A minibinder for fructose PTS transporter subunit IIA

The target is fructose PTS transporter subunit IIA from Bacillota.

Target sequence: MIRKELVFVDEEVDSQSEAIEKLVHQAVQLQVIEDEESFLKAIYRREEEFSTAVGFGVAIPHGMSDTVREAFVGFMKPKHTILWGNEQKEVDLLFMIGVPESRKNVIHLKLISQISKNLMKQEFREKLLACKNNDEAFQYLEKINEDIAKELN

Starting binder sequence: SRELDRALDEVVEKLAAGTLRYVTAEFAGKTIRAPVEDFKDPEAFDRLLHDPGAPKTPPSAIRAIARRYGLTEDDGADIYLFLRLVRLLVQ

Modelled complex:
Amino acid sequence: MIRKELVFVDEEVDSQSEAIEKLVHQAVQLQVIEDEESFLKAIYRREEEFSTAVGFGVAIPHGMSDTVREAFVGFMKPKHTILWGNEQKEVDLLFMIGVPESRKNVIHLKLISQISKNLMKQEFREKLLACKNNDEAFQYLEKINEDIAKELN
Amino acid sequence: SRELDRALDEVVEKLAAGTLRYVTAEFAGKTIRAPVEDFKDPEAFDRLLHDPGAPKTPPSAIRAIARRYGLTEDDGADIYLFLRLVRLLVQ
Repeated sequence: MIRKELVFVDEEVDSQSEAIEKLVHQAVQLQVIEDEESFLKAIYRREEEFSTAVGFGVAIPHGMSDTVREAFVGFMKPKHTILWGNEQKEVDLLFMIGVPESRKNVIHLKLISQISKNLMKQEFREKLLACKNNDEAFQYLEKINEDIAKELN
Repeated sequence: SRELDRALDEVVEKLAAGTLRYVTAEFAGKTIRAPVEDFKDPEAFDRLLHDPGAPKTPPSAIRAIARRYGLTEDDGADIYLFLRLVRLLVQ
């Protein structure tokens, strides 16, 4: 589920690492993540395999770690375009996904899929880019939460 | 599109079941099909996106995909995003 407290619009971050650290730090303060360093390690290990920048200004940083207490989704629209990964792709919107580690757990596949279905719609991306504050963005993001809830029961 | 949404659902179901061998999508009257291994190998994935010798940029990839399938550049952009999202899923 996308958490309201993990939605940041026009955030002053200048880099991939600042964006990731802001979201992870807030997730620790919400007690969704126990250990910040362990989750950052999981995110960056995943990023090294293939960059999580997927095109059209979107990135989906994600990690699976036993330090995650409950699956969560965070969102950020940085105030200025930032560069992402080794290929230095431009990113304007990012969704962070954290899930507990388990060999039987496929929650991350379902979360990525539901977010991706919405992100394939240009109109949806444009609505998020036009948001002026966290509450406005969360109103659009609640549609994704409804889709996730149907998928996960 | 609903066609690409259904293809993503199939990918997720087969990944969860450990049975994904080919990524297949019916889209705009065309069949997109590639072995799952093409999404794991960087060089094979580059061949899914780009023509040989062309610049490796998103606009160049989109045009290559559109020409390959005989589709519009808008359809090519949808396929481009679909392919990159599948790569994200098959990790």

The structures described here, and every outcome drawn from them, are computed predictions rather than measurements.

The first round puts glutamine in place of Arg84, in helix 5 of the binder, and the predicted effect is positive. The arginine hydrogen-bonds to the backbone of target Ala53 and Val54, but it also holds a positive charge near target Lys89. Glutamine gives up those bonds and simply rests against Val54. Elsewhere, binder Phe45, Ala77 and Phe82 come into contact with target Phe50, Phe56 and Met120, respectively. Relief of charge repulsion and broader packing probably outweigh the lost bonds. This variant becomes the best design so far.

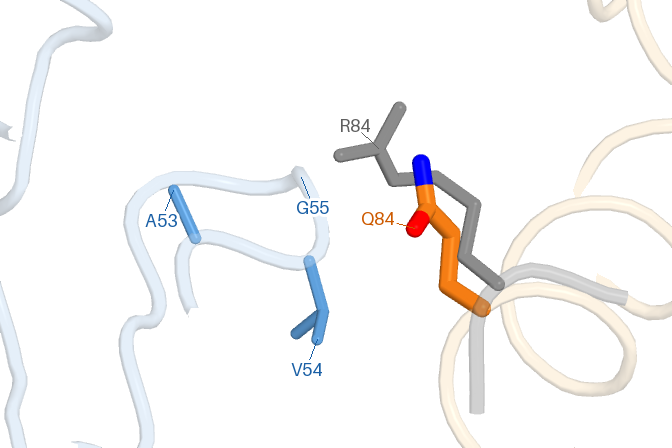
Glutamine (orange) in place of binder Arg84 (gray), with target Ala53, Val54 and Gly55 in blue. Only one of the repeated predictions is pictured each time, with dashes for its possible hydrogen bonds; the text counts only contacts that most of the models share.

Arginine in place of Leu4, in helix 1, is predicted to be neutral. Either side chain lies against target Met120, and the added charge finds no partner on the target. Leucine stays.

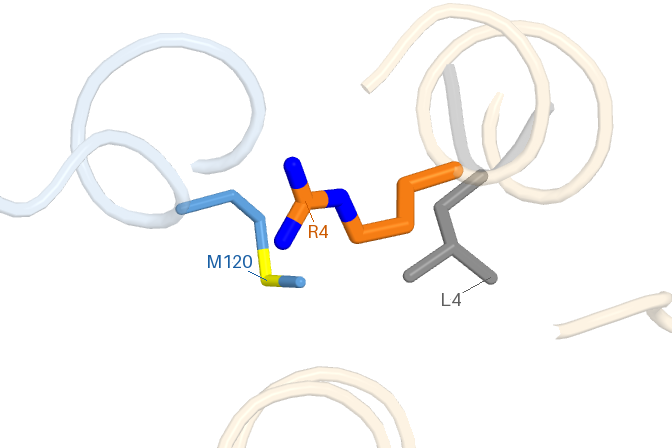
Arginine in place of binder Leu4, with target Met120.

The third round tries leucine in place of Arg87, in helix 5, a mutation expected to reduce affinity. The arginine leans on target Phe50 and hydrogen-bonds to the backbone of target Ser51 and Ala53. Leucine keeps the contact with the ring but has no side-chain donor for those bonds, and binder Phe82 also parts from target Met120. The bonds seem to be worth more than relief from the nearby positive charge of target Arg46, so Arg87 is retained.

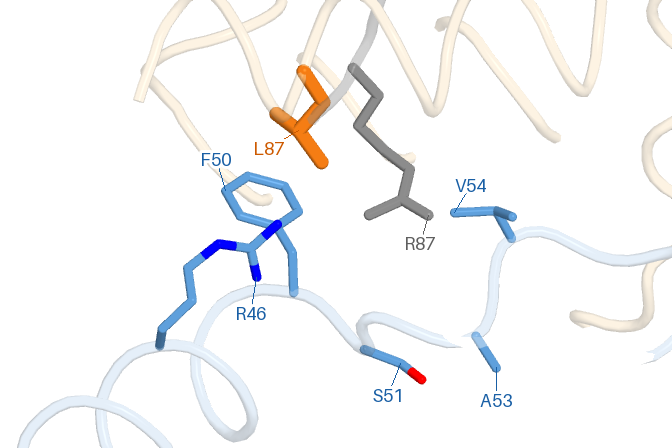
Leucine in place of binder Arg87, with target Arg46, Phe50, Ser51, Ala53 and Val54.

With arginine in place of Leu89, also in helix 5, the predicted effect is strongly negative. The leucine sits against the nonpolar side chains of target Leu109 and Ile112. Arginine still touches Ile112 and adds hydrogen bonds to its backbone and to target Ser116. However, Leu109 loses contact with both this position and binder Leu15, and binder Phe82 leaves target Met120. The new bonds apparently cannot repay the cost of bringing a charge into a hydrophobic patch, and the mutation is dropped.

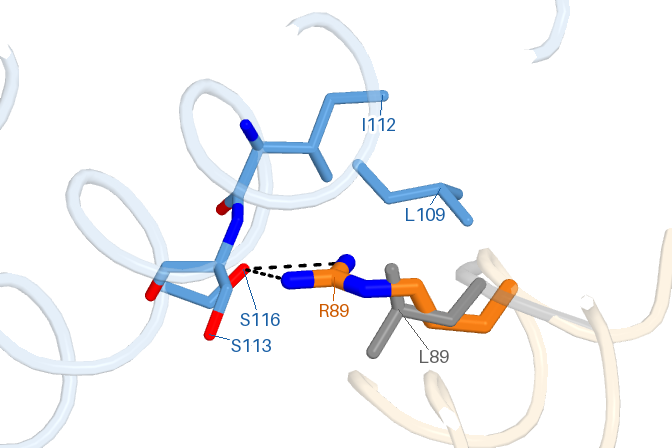
Arginine in place of binder Leu89, with target Leu109, Ile112, Ser113 and Ser116.

Isoleucine in place of Leu85, in the same helix, is predicted to be beneficial. Leucine touches target Val54, Ser116 and Met120, whereas isoleucine, which branches closer to the backbone, keeps only Ser116 in this model. Binder Ala16 now meets target Val106, binder Phe82 loses Met120, and binder Arg87 is no longer close to the like charge of target Arg46. The local contacts do not explain the gain, which may come from a small shift in how the binder sits. Ile85 joins Gln84 in the best design so far.

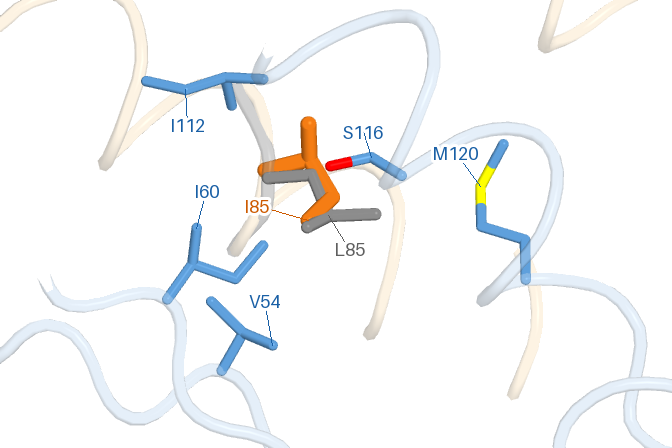
Isoleucine in place of binder Leu85, with target Val54, Ile60, Ile112, Ser116 and Met120.

In the sixth round, arginine in place of Ile62, in helix 4, is expected to leave affinity about the same. The isoleucine touches target Phe56, while arginine finds no lasting partner, and binder Arg87 is again near target Arg46. This particular contact with Phe56 appears dispensable, but the mutation offers no advantage and is not kept.

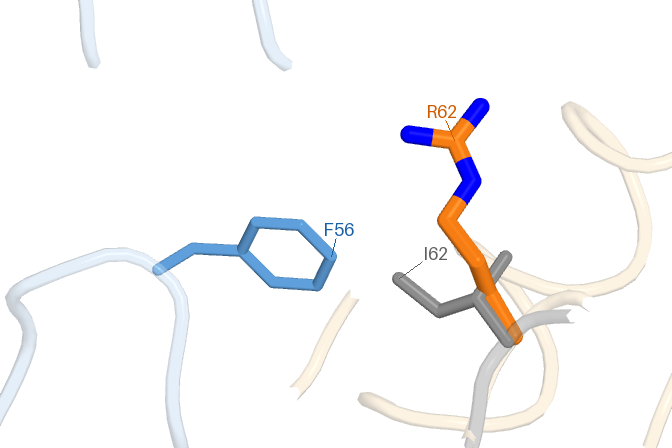
Arginine in place of binder Ile62, with target Phe56.

Leucine in place of Lys56, in a binder loop, has a neutral predicted effect. The lysine only grazes target Lys89, and leucine makes no persistent contact with the target. Binder Ala16 also loses target Val106. The loop position seems too peripheral to matter much, and lysine remains.

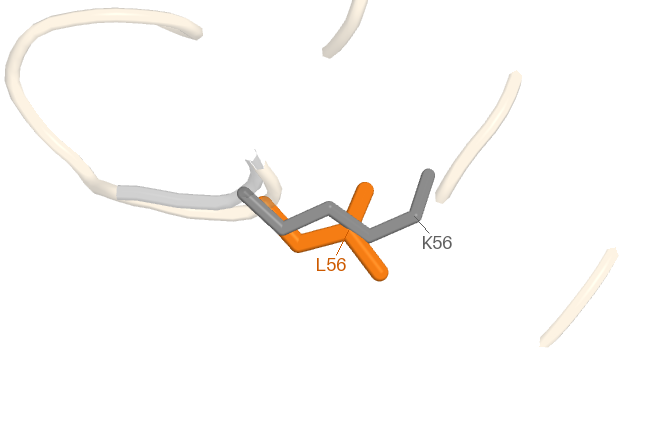
Leucine in place of binder Lys56, with no target residue near enough to be drawn.

The eighth round puts tyrosine in place of Asp5, in helix 1, and is predicted to be neutral. Aspartate already lies against target Lys117. Tyrosine preserves that contact, hydrogen-bonds to the Lys117 backbone and reaches target Met120. Why these additions bring no predicted benefit is unclear from the contacts, and Asp5 stays.

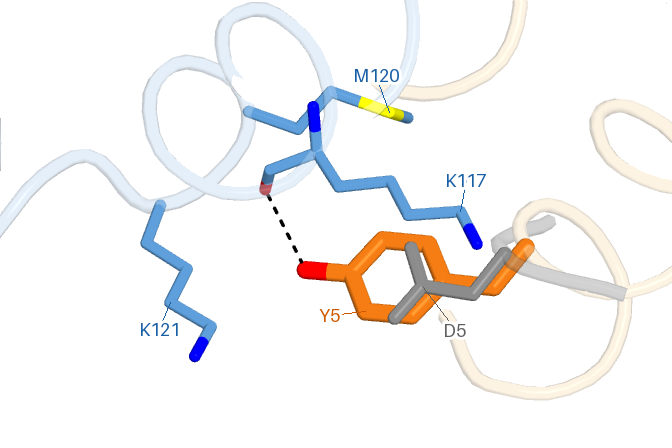
Tyrosine in place of binder Asp5, with target Lys117, Met120 and Lys121.

Valine in place of Leu8, a turn further along helix 1, is predicted to be deleterious. Leucine spans target Lys117 and Met120, but the shorter valine reaches only Lys117. A backbone hydrogen bond appears between binder Lys56 and target Lys89 without making up the difference. The shorter reach is a plausible cause, as is valine's weaker tendency to form a helix. The best design so far keeps Leu8.

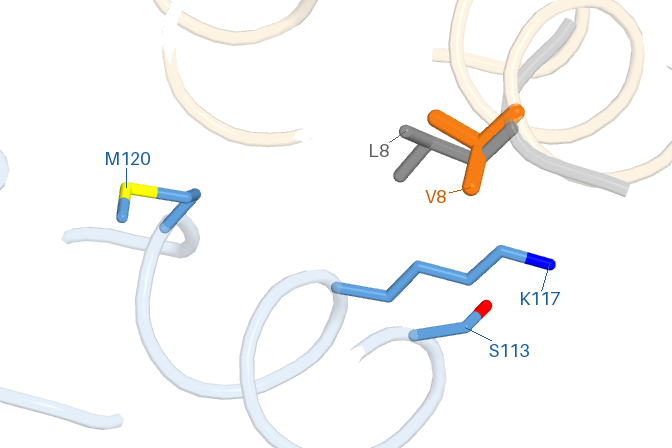
Valine in place of binder Leu8, with target Ser113, Lys117 and Met120.

For tryptophan in place of Leu4, in helix 1, the predicted effect is neutral. In the best design so far, the leucine only brushes target Met120. The large indole ring makes fuller contact with it, and binder Leu8 picks up target Ser113. Extra bulk here seems to be tolerated without being useful, and the mutation is set aside.

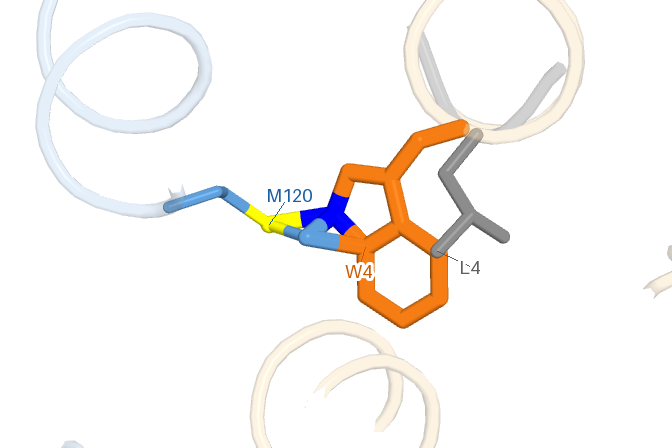
Tryptophan in place of binder Leu4, with target Met120.

The eleventh round places glutamine in place of Pro58, in helix 4, and is expected to enhance affinity. Proline makes only a glancing contact with target Lys89. Glutamine lies against target Phe56 and hydrogen-bonds to its backbone, which a proline side chain cannot do. This pairing of packing with a polar bond probably accounts for the gain, although removing proline's constraint on the binder backbone may also help. Gln58 is carried forward with Gln84 and Ile85.

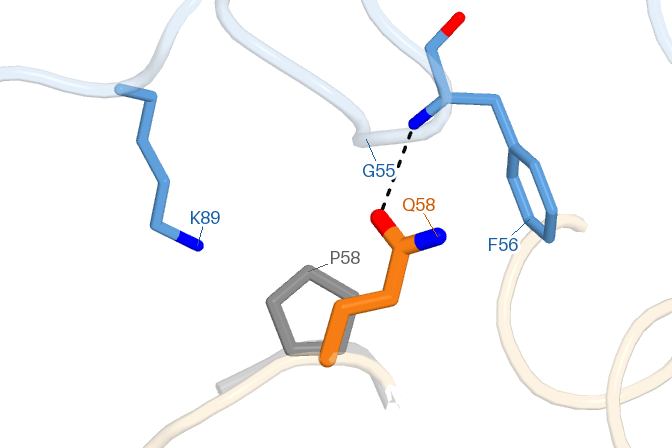
Glutamine in place of binder Pro58, with target Gly55, Phe56 and Lys89.

Tyrosine in place of Leu4, in helix 1, is expected to make little difference to affinity. Where leucine hardly reaches target Met120, tyrosine contacts target Ser116, Lys117 and Met120 and hydrogen-bonds to the serine. Binder Leu8, Gln58 and Asp78 also gain contacts with target Ser113, Gly55 and Met120, respectively. Taken with the arginine and tryptophan variants, this suggests that position 4 contributes little even when well engaged. Leucine is retained.

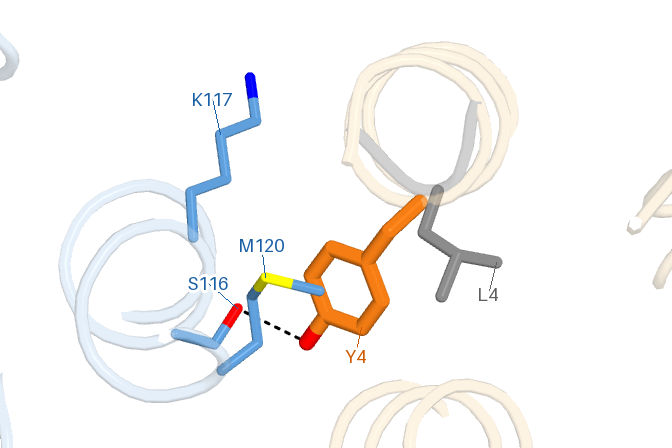
Tyrosine in place of binder Leu4, with target Ser116, Lys117 and Met120.

In the thirteenth round, tyrosine in place of Leu88, in helix 5, is predicted to be strongly deleterious. Leucine nestles among target Thr52, Val54 and Ile60. Tyrosine keeps these neighbours, extends to target His62 and Ile112, and hydrogen-bonds to the Ile60 backbone, while its own backbone bonds to target Arg46. Meanwhile, binder Phe45 loses target Phe50, and binder Leu89 loses target Leu109. The ring is probably too large for the site and displaces hydrophobic contacts around it. Leu88 stays.

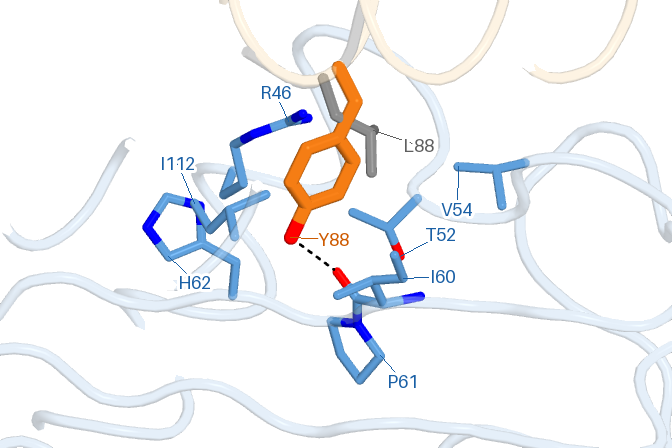
Tyrosine in place of binder Leu88, with target Arg46, Thr52, Val54, Ile60, His62 and Ile112.

Glutamate in place of Asp78, in helix 5, is predicted to be neutral. Aspartate has only marginal contact with target Met120, and the longer glutamate settles on no target residue. With the charge unchanged and little contact to lose, not much seems to be at stake. The mutation is not adopted.

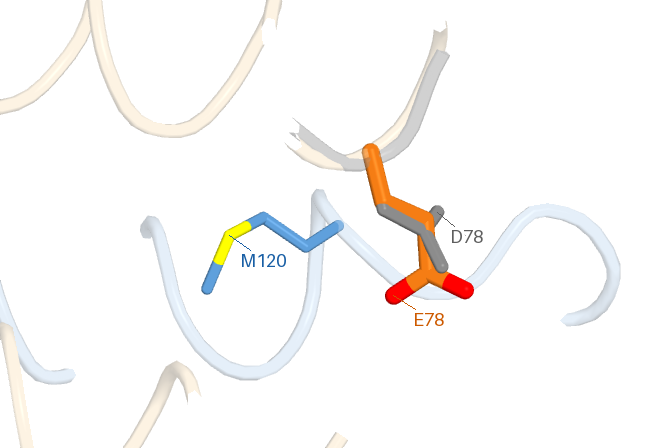
Glutamate in place of binder Asp78, with target Met120.

With phenylalanine in place of Asp5, in helix 1, the predicted effect is neutral. The ring extends aspartate's contact with target Lys117 to target Met120 and Lys121, and binder Leu4 settles against Met120. On the other hand, binder Leu81 loses target Val54, and binder Asp46 approaches the like charge of target Glu87. Gains and losses may cancel, though the similar result with tyrosine suggests that an aromatic ring simply adds little here. Aspartate is kept.

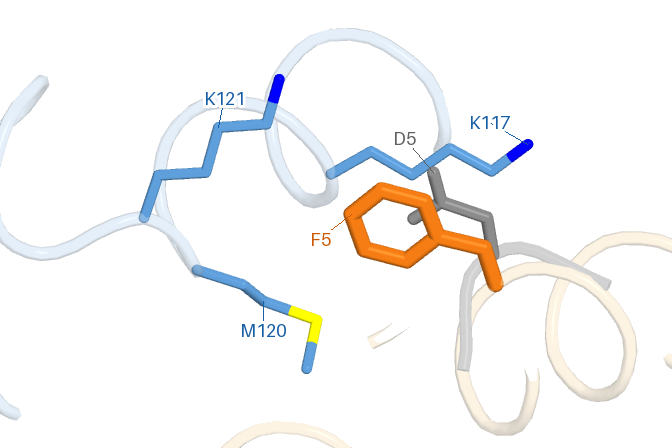
Phenylalanine in place of binder Asp5, with target Lys117, Met120 and Lys121.

The best design of the series carries glutamine in place of Pro58, glutamine in place of Arg84 and isoleucine in place of Leu85. Relative to the starting binder, their combined predicted effect is strongly positive, and the interface is modelled with confidence.

Final binder sequence: SRELDRALDEVVEKLAAGTLRYVTAEFAGKTIRAPVEDFKDPEAFDRLLHDPGAPKTQPSAIRAIARRYGLTEDDGADIYLFLQIVRLLVQ

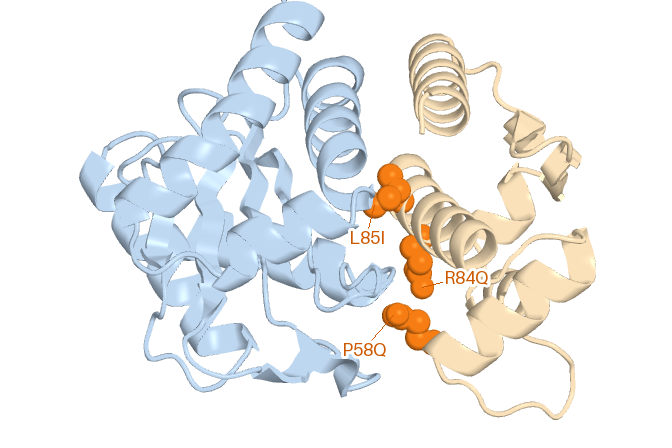
The final complex, with the target in pale blue, the binder in pale orange and the mutated side chains Gln58, Gln84 and Ile85 as orange spheres.

Against this target, the predictions favor an interface built around aliphatic side chains on binder helix 5. In the final model, binder Leu81 covers target Val54, Phe56 and Met120, and binder Ile85 meets target Val54 and Ser116. Binder Leu88 fits among target Thr52, Val54 and Ile60, while binder Leu89 lies on target Leu109 and Ile112. Around this core, binder Val12 and Leu15 also cover Leu109, and binder Pro42, Phe45 and Gln91 gather around target Phe50.

Along the target loop from Phe50 to Phe56, the predictions favor well-placed polar side chains: arginine at binder position 87 and glutamine at 58, each combining contact with an aromatic residue and hydrogen bonding to the target backbone. At binder position 84, uncharged glutamine is preferred to an arginine that sits near target Lys89. On helix 1, where binder Asp9 forms a salt bridge with target Lys117, position 8 does better with leucine than with valine.

The changes most strongly disfavored are arginine at binder position 89 and tyrosine at 88, both of which add hydrogen bonds while costing contact with target Leu109. Leucine at 87 is also best avoided. The substitutions tried at binder positions 4, 5, 56, 62 and 78 make little predicted difference, even when they add contacts. Overall, the predictions favor preserving the fit of the hydrophobic core over adding contacts around it.